The target is the RstC protein from Vibrio: MTIKGYTFSDAESKLNGISNISVFLRTGACPKELSFELIDHMHGEIESLQGILSFIRESKPKSDQSDLKIESIA

The starting binder is a nanobody, numbered sequentially along its chain: QVQLQESGGGLVQAGGSLRLSCAVSGITGDIDAAYWYRQAPGKQRELVAIILKKGSTAYADSAKGRFTISRDNTKNTVYLQMDNLKPEDTAVYYCNANVGILNYWGQGTQVTVSS

Structure prediction before any mutation:
Amino acid sequence: MTIKGYTFSDAESKLNGISNISVFLRTGACPKELSFELIDHMHGEIESLQGILSFIRESKPKSDQSDLKIESIA
Amino acid sequence: QVQLQESGGGLVQAGGSLRLSCAVSGITGDIDAAYWYRQAPGKQRELVAIILKKGSTAYADSAKGRFTISRDNTKNTVYLQMDNLKPEDTAVYYCNANVGILNYWGQGTQVTVSS
């Protein structure tokens, strides 16, 4: 079984998509029924984003800038 | 490998129509949701239309009544029918498809509406 890798770029894509859908809702462009469907879709996209971020946090990508800023405190 | 290819853009006079296509290849399942975005020069990319997994659609105010998003799951293709085009619709139009948990982008197709 192959383990999939997710990146910060994948997370940014999800976040941008969620943000763009929220603009639809904020402008009042949608009827009430469609708003519920869009909110349900956004919820699914948020769950996907949470999964991507959990993977990244557990994996600590080697190219993460935090590796370049190792602090010796104490 | 999932790939998206837009086509159907071009130059059209105001009041005219164009139909954009977005062919999705390299997938083993269905497209969950699909989006059309556009970006005019010097502006931020904006969501124009979305079609959800079950077929419901939504549009930006600027597109309502003039644009129709649809899809053909047998061809894994997403469409944007654009009617009564205005110069303000001039932009690069991008397709985005949600497959699995990821979103994939096409390269964009230029739409230019002259007055």

All structures and binding outcomes here are predictions, with no affinity measurements behind them.

What happens when L52F in CDR2 is combined with L102E in CDR3? Computed binding goes down sharply. Leu52 originally rests against the target's Glu37, Leu38 and His41, and Leu102 against its Tyr6 and Asp10, but the variant cannot be placed reliably. A glutamate might be repelled by Asp10, or a phenylalanine might be too bulky; the pair cannot tell us which. The starting design remains the parent sequence.

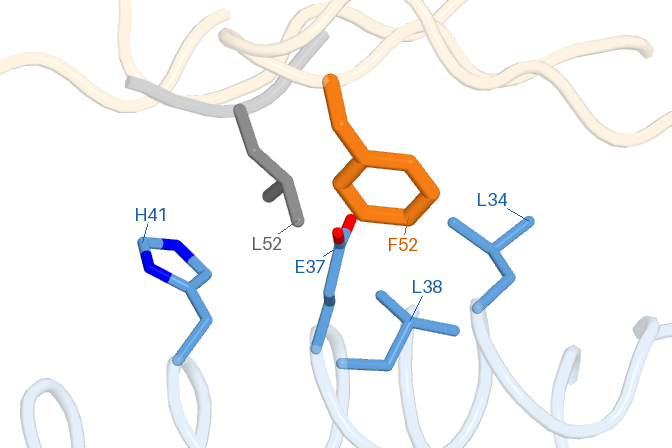
L52F is shown near Glu37, Leu38 and His41, with the old side chain gray, the new one orange and target residues blue. Throughout, dashed lines are the polar contacts of just the one model drawn; the discussion ignores those that don't recur across predictions.

How does I50R in CDR2 fare? It ranks far worse and is dropped. Ile50 sits against a hydrophobic patch formed by the target's Ile21, Phe24 and Leu38. The arginine variant has no dependable binding pose, plausibly because a long, charged side chain suits that patch poorly.

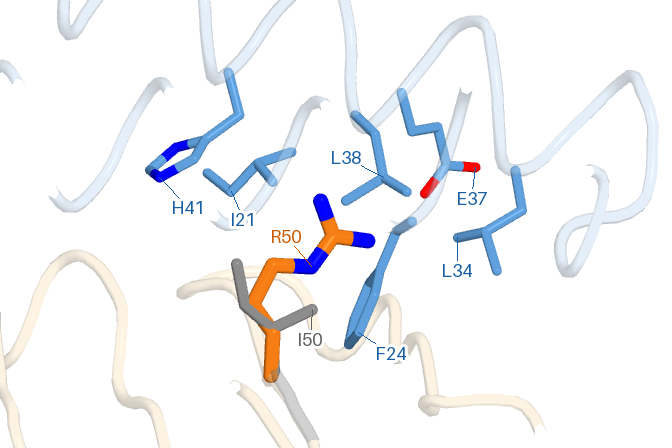
I50R is laid onto the earlier design's pose, near target Ile21, Phe24 and Leu38.

What does N98P do in CDR3? This mutation is computed to be favorable and joins the parent sequence. Asparagine and proline alike only graze the target's Lys14, His41 and Glu45. Elsewhere, the binder's Ile101 gains contact with target Ile52, while its Ala60 loses contact with Phe24. Proline restricts the backbone, so it may help by shaping the loop.

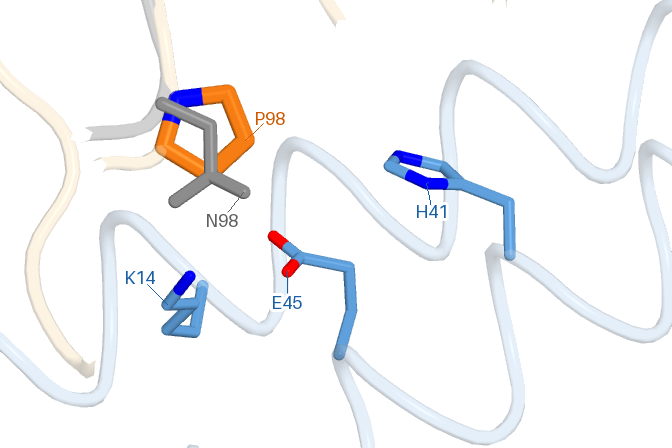
N98P is shown with target Lys14, His41 and Glu45.

What about L52V and Y59R together in CDR2? The ranking is about the same, and neither is kept. The shorter Val52 retains the target's Glu37 and His41 but no longer reaches Leu38. Arg59 brushes Phe24, as the tyrosine does, and also Ala29. New contacts from the binder's Lys54 and Ser56 to Glu37 may offset the loss.

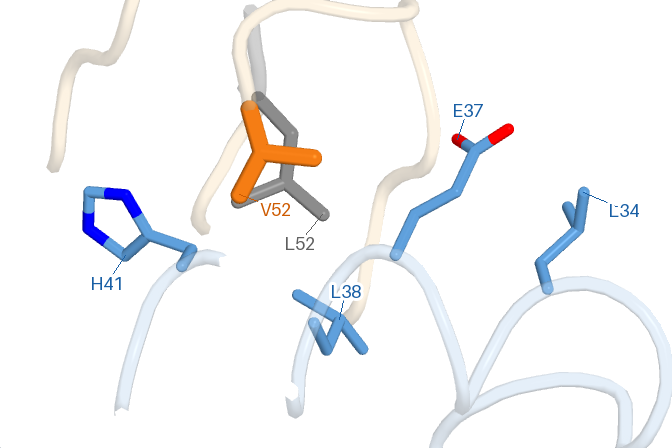
L52V is shown with target Glu37, Leu38 and His41.

How does the pair Y59M and P98F compare with the parent sequence? The modelled interaction gets much weaker, so the pair is discarded. Tyr59 and Pro98 make only glancing contacts with the target, yet replacing both leaves no trustworthy pose. Losing proline's constraint on the loop could matter, but the contacts do not explain the drop.

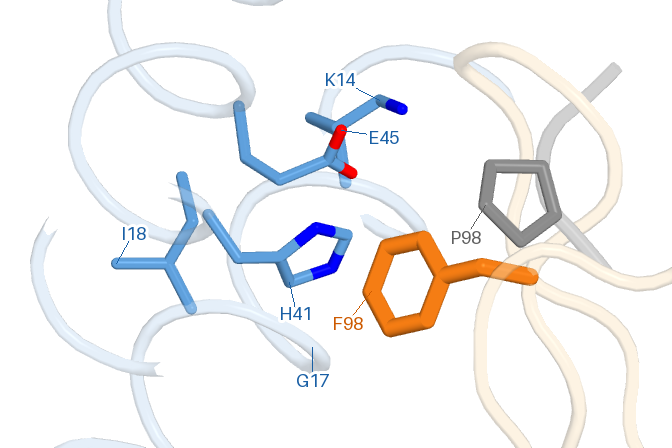
P98F is shown near target Lys14, His41 and Glu45.

What follows from G100S in CDR3? Computed binding is essentially unchanged, and glycine stays. Either residue just skims the target's Ser48, so the added hydroxyl appears to find no useful partner. The binder's Ala60 regains contact with Phe24 without evident benefit.

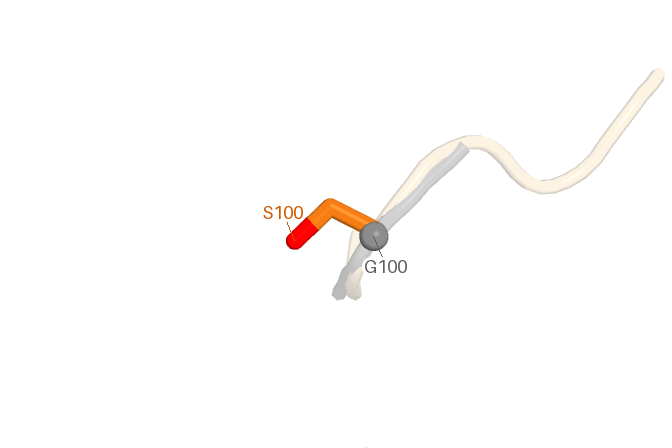
G100S is shown with no target residue close enough to be drawn.

What is the effect of L102N? It is expected to reduce affinity greatly and is set aside. Leu102 lies against the target's Tyr6 and Asp10, whereas the asparagine variant finds no reliable pose. The two side chains are similar in size, which suggests that leucine's nonpolar surface is what suits the Tyr6 ring.

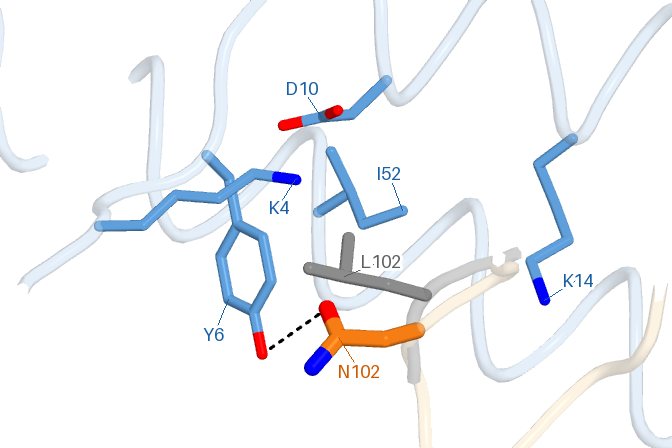
L102N is shown near target Tyr6, Asp10 and Lys14.

What does Y35F do in CDR1? The modelled interaction holds about steady, and the parent sequence keeps its tyrosine. Tyr35 touches the target's Ile21 and hydrogen-bonds to His41; phenylalanine lacks the hydroxyl but contacts both. Meanwhile, the binder's Lys64 gains contact with Ala29, its Asn103 bonds to the Ser13 backbone, and its Ile50 loses Ile21. The hydroxyl thus seems dispensable.

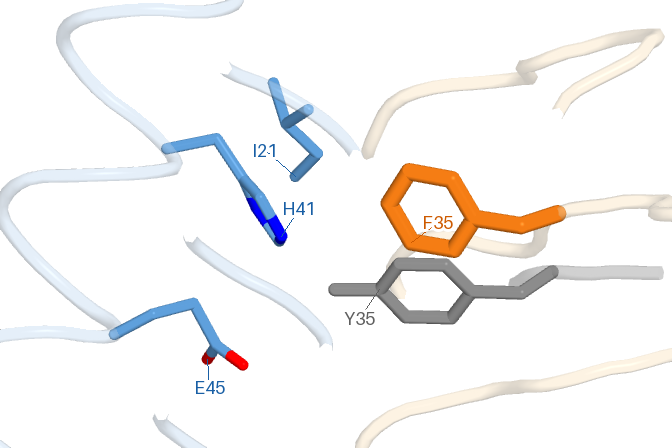
Y35F is shown with target Ile21, His41 and Glu45.

And if Y35W is paired with Y59F? This variant ranks far worse and is not carried forward. Tyr35's contacts with target Ile21 and His41, and Tyr59's light touch on Phe24, give way to an uncertain pose. Tryptophan may be too large for a site that accepts a single ring, although Y59F could also contribute.

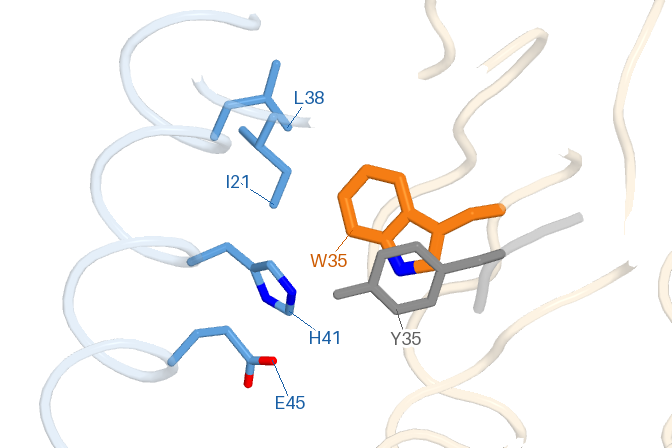
Y35W is shown near target Ile21, Leu38 and His41.

How does I50S affect the complex? Computed binding goes down steeply, so isoleucine stays. In the parent sequence, Ile50 covers the target's Ile21 and Phe24; with serine, the binder cannot be positioned with confidence. Since a small polar residue and a large charged one both fare badly, this site probably needs hydrophobic bulk.

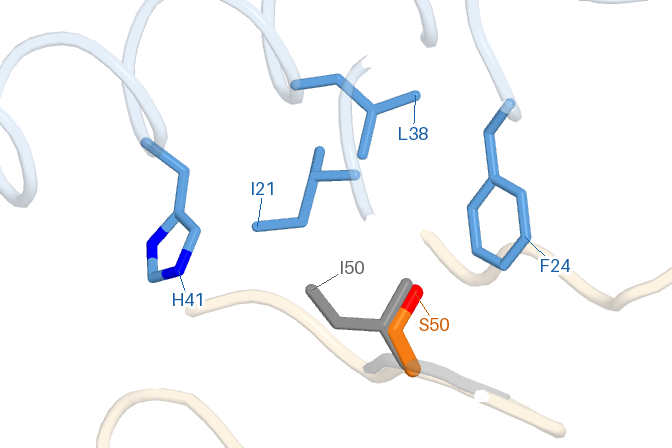
I50S is laid onto the earlier design's pose, near target Ile21, Phe24 and Leu38.

What comes of G29S in CDR1? It is computed to be roughly neutral and is not adopted. Neither residue makes lasting contact with the target. The binder's Ala60 again picks up Phe24, with no clear effect.

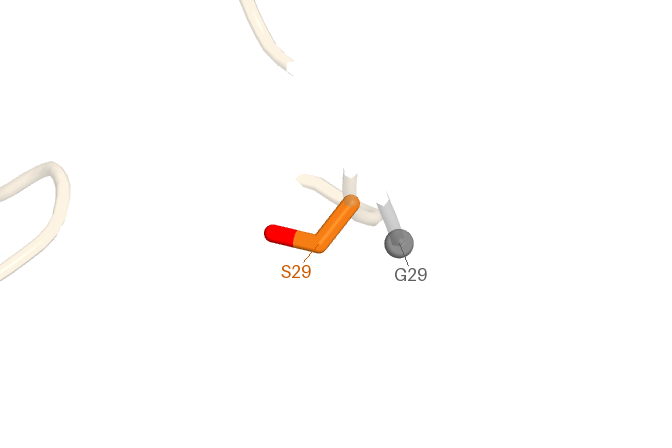
G29S is shown with no target residue near enough to be drawn.

What happens with K53P in CDR2 plus N103D in CDR3? The pair is expected to enhance affinity, and both enter the parent sequence. Lys53 has no consistent target contact, while Pro53 lightly meets His41. Asn103 touches and hydrogen-bonds to the target's Lys14; Asp103 stays against it, forms a salt bridge with it and hydrogen-bonds to Ser13. The charge pairing may outweigh repulsion from nearby target Glu45, but proline could also help by stiffening CDR2, so neither mutation can be credited alone.

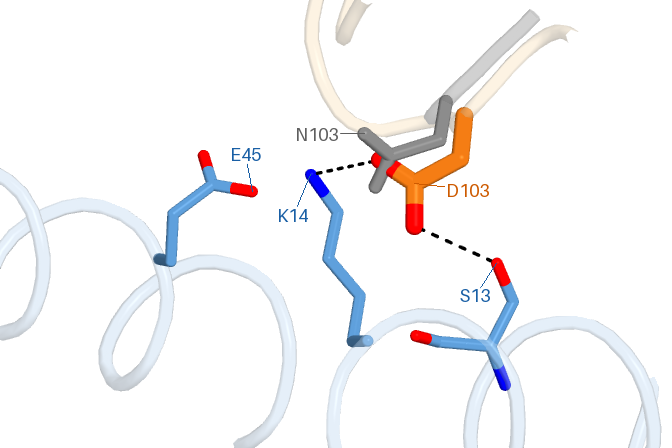
N103D is shown with target Ser13, Lys14 and Glu45.

How does A58V in CDR2 perform? The modelled interaction gets stronger, and this variant becomes the parent sequence. Ala58 contacts the target's Phe24 and Leu34, whereas valine contacts Phe24 and Cys30. The binder's Ser56 takes up Leu34, and its Lys64 gains a hydrogen bond to the Ala29 backbone. Two extra methyl groups probably fill this nonpolar corner more snugly.

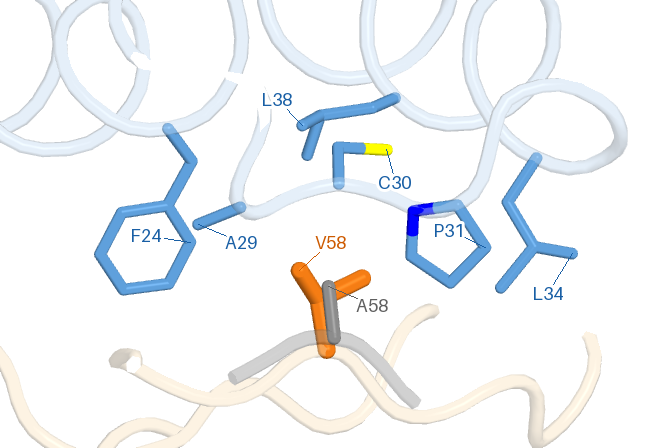
A58V is shown with target Phe24, Cys30 and Leu34.

What does Y104N in CDR3 bring? It is computed to be strongly unfavorable, and tyrosine is retained. Neither residue engages the target steadily, yet other contacts disappear: the binder's Tyr37 loses its hydrogen bond to Asn20, Ile50 leaves Ile21, and Pro98 leaves Glu45. Tyr104 may support the binder's own shape, an effect that direct contacts cannot establish.

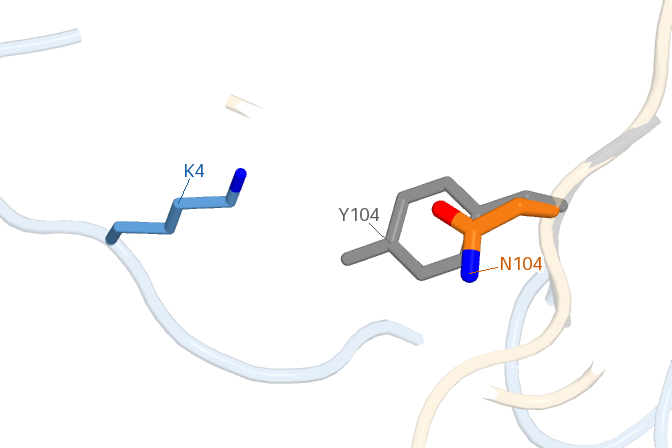
Y104N is shown with target Lys4.

What if P98F is combined with I101L? Computed binding goes down a long way, and both are dropped. Phe98 meets the target's Glu45 just as proline does. Ile101 nestles against Tyr6, Ser48 and Ile52 and makes a backbone hydrogen bond to Lys14, but leucine only skirts Tyr6, Lys14 and Ser48. The binder's Leu47 and Ile50 also lose Ile21, and Ala60 loses Phe24, despite gains at His41, Leu38 and Leu34. The loop may be seated differently, and either mutation could be responsible.

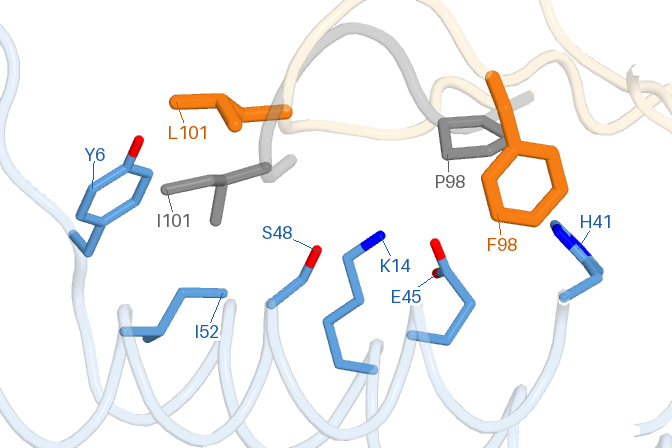
I101L and P98F are shown with target Tyr6, Lys14, Glu45, Ser48 and Ile52.

How do V58M and L102W fare together? They rank far worse, leaving the parent sequence as it is. Met58 keeps valine's contacts with target Phe24 and Cys30 and adds Leu34 and Leu38, while Trp102 keeps leucine's with Tyr6 and Asp10. However, the binder's Ile101 loses its backbone hydrogen bond to Lys14, and Ala60 loses Phe24. One or both larger side chains may nudge their neighbors out of place.

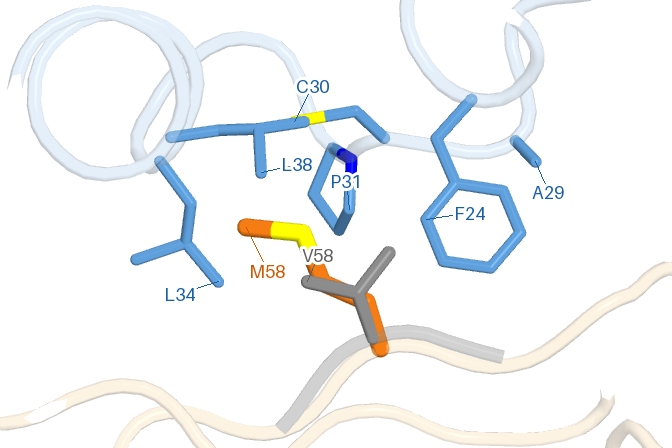
V58M is shown with target Phe24, Cys30, Leu34 and Leu38.

The best design carries K53P, A58V, N98P and N103D, ranks far better than the start and has a confidently predicted interface: QVQLQESGGGLVQAGGSLRLSCAVSGITGDIDAAYWYRQAPGKQRELVAIILPKGSTVYADSAKGRFTISRDNTKNTVYLQMDNLKPEDTAVYYCNAPVGILDYWGQGTQVTVSS

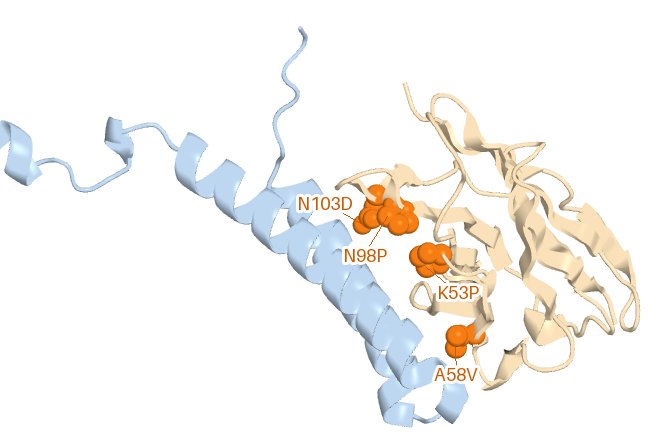
The final complex shows the target in pale blue, the binder in pale orange and side chains that differ from the start as orange spheres.

What, then, does this target want from a binder? The predictions favor nonpolar cover over its Ile21, Phe24 and Cys30, supplied by the binder's Leu47, Ile50 and Val58. Position 35 accepts tyrosine or phenylalanine beside Ile21 and His41, and leucine at 52 spans Glu37, Leu38 and His41. Around these, the binder's Tyr37, Ser56 and Lys64 hydrogen-bond to Asn20, Glu37 and the Ala29 backbone, respectively.

In CDR3, the predictions favor proline at 98, Ile101 and Leu102 against the target's Tyr6, and tyrosine at 104 despite its lack of steady contact. Aspartate at 103, facing target Lys14, is favored together with proline at 53. The models argue against polar or charged replacements at 50 and 102 and against asparagine at 104. Larger side chains such as Trp35, Phe52, Met58, Phe98 and Trp102 also warrant caution, though each appears only alongside another mutation.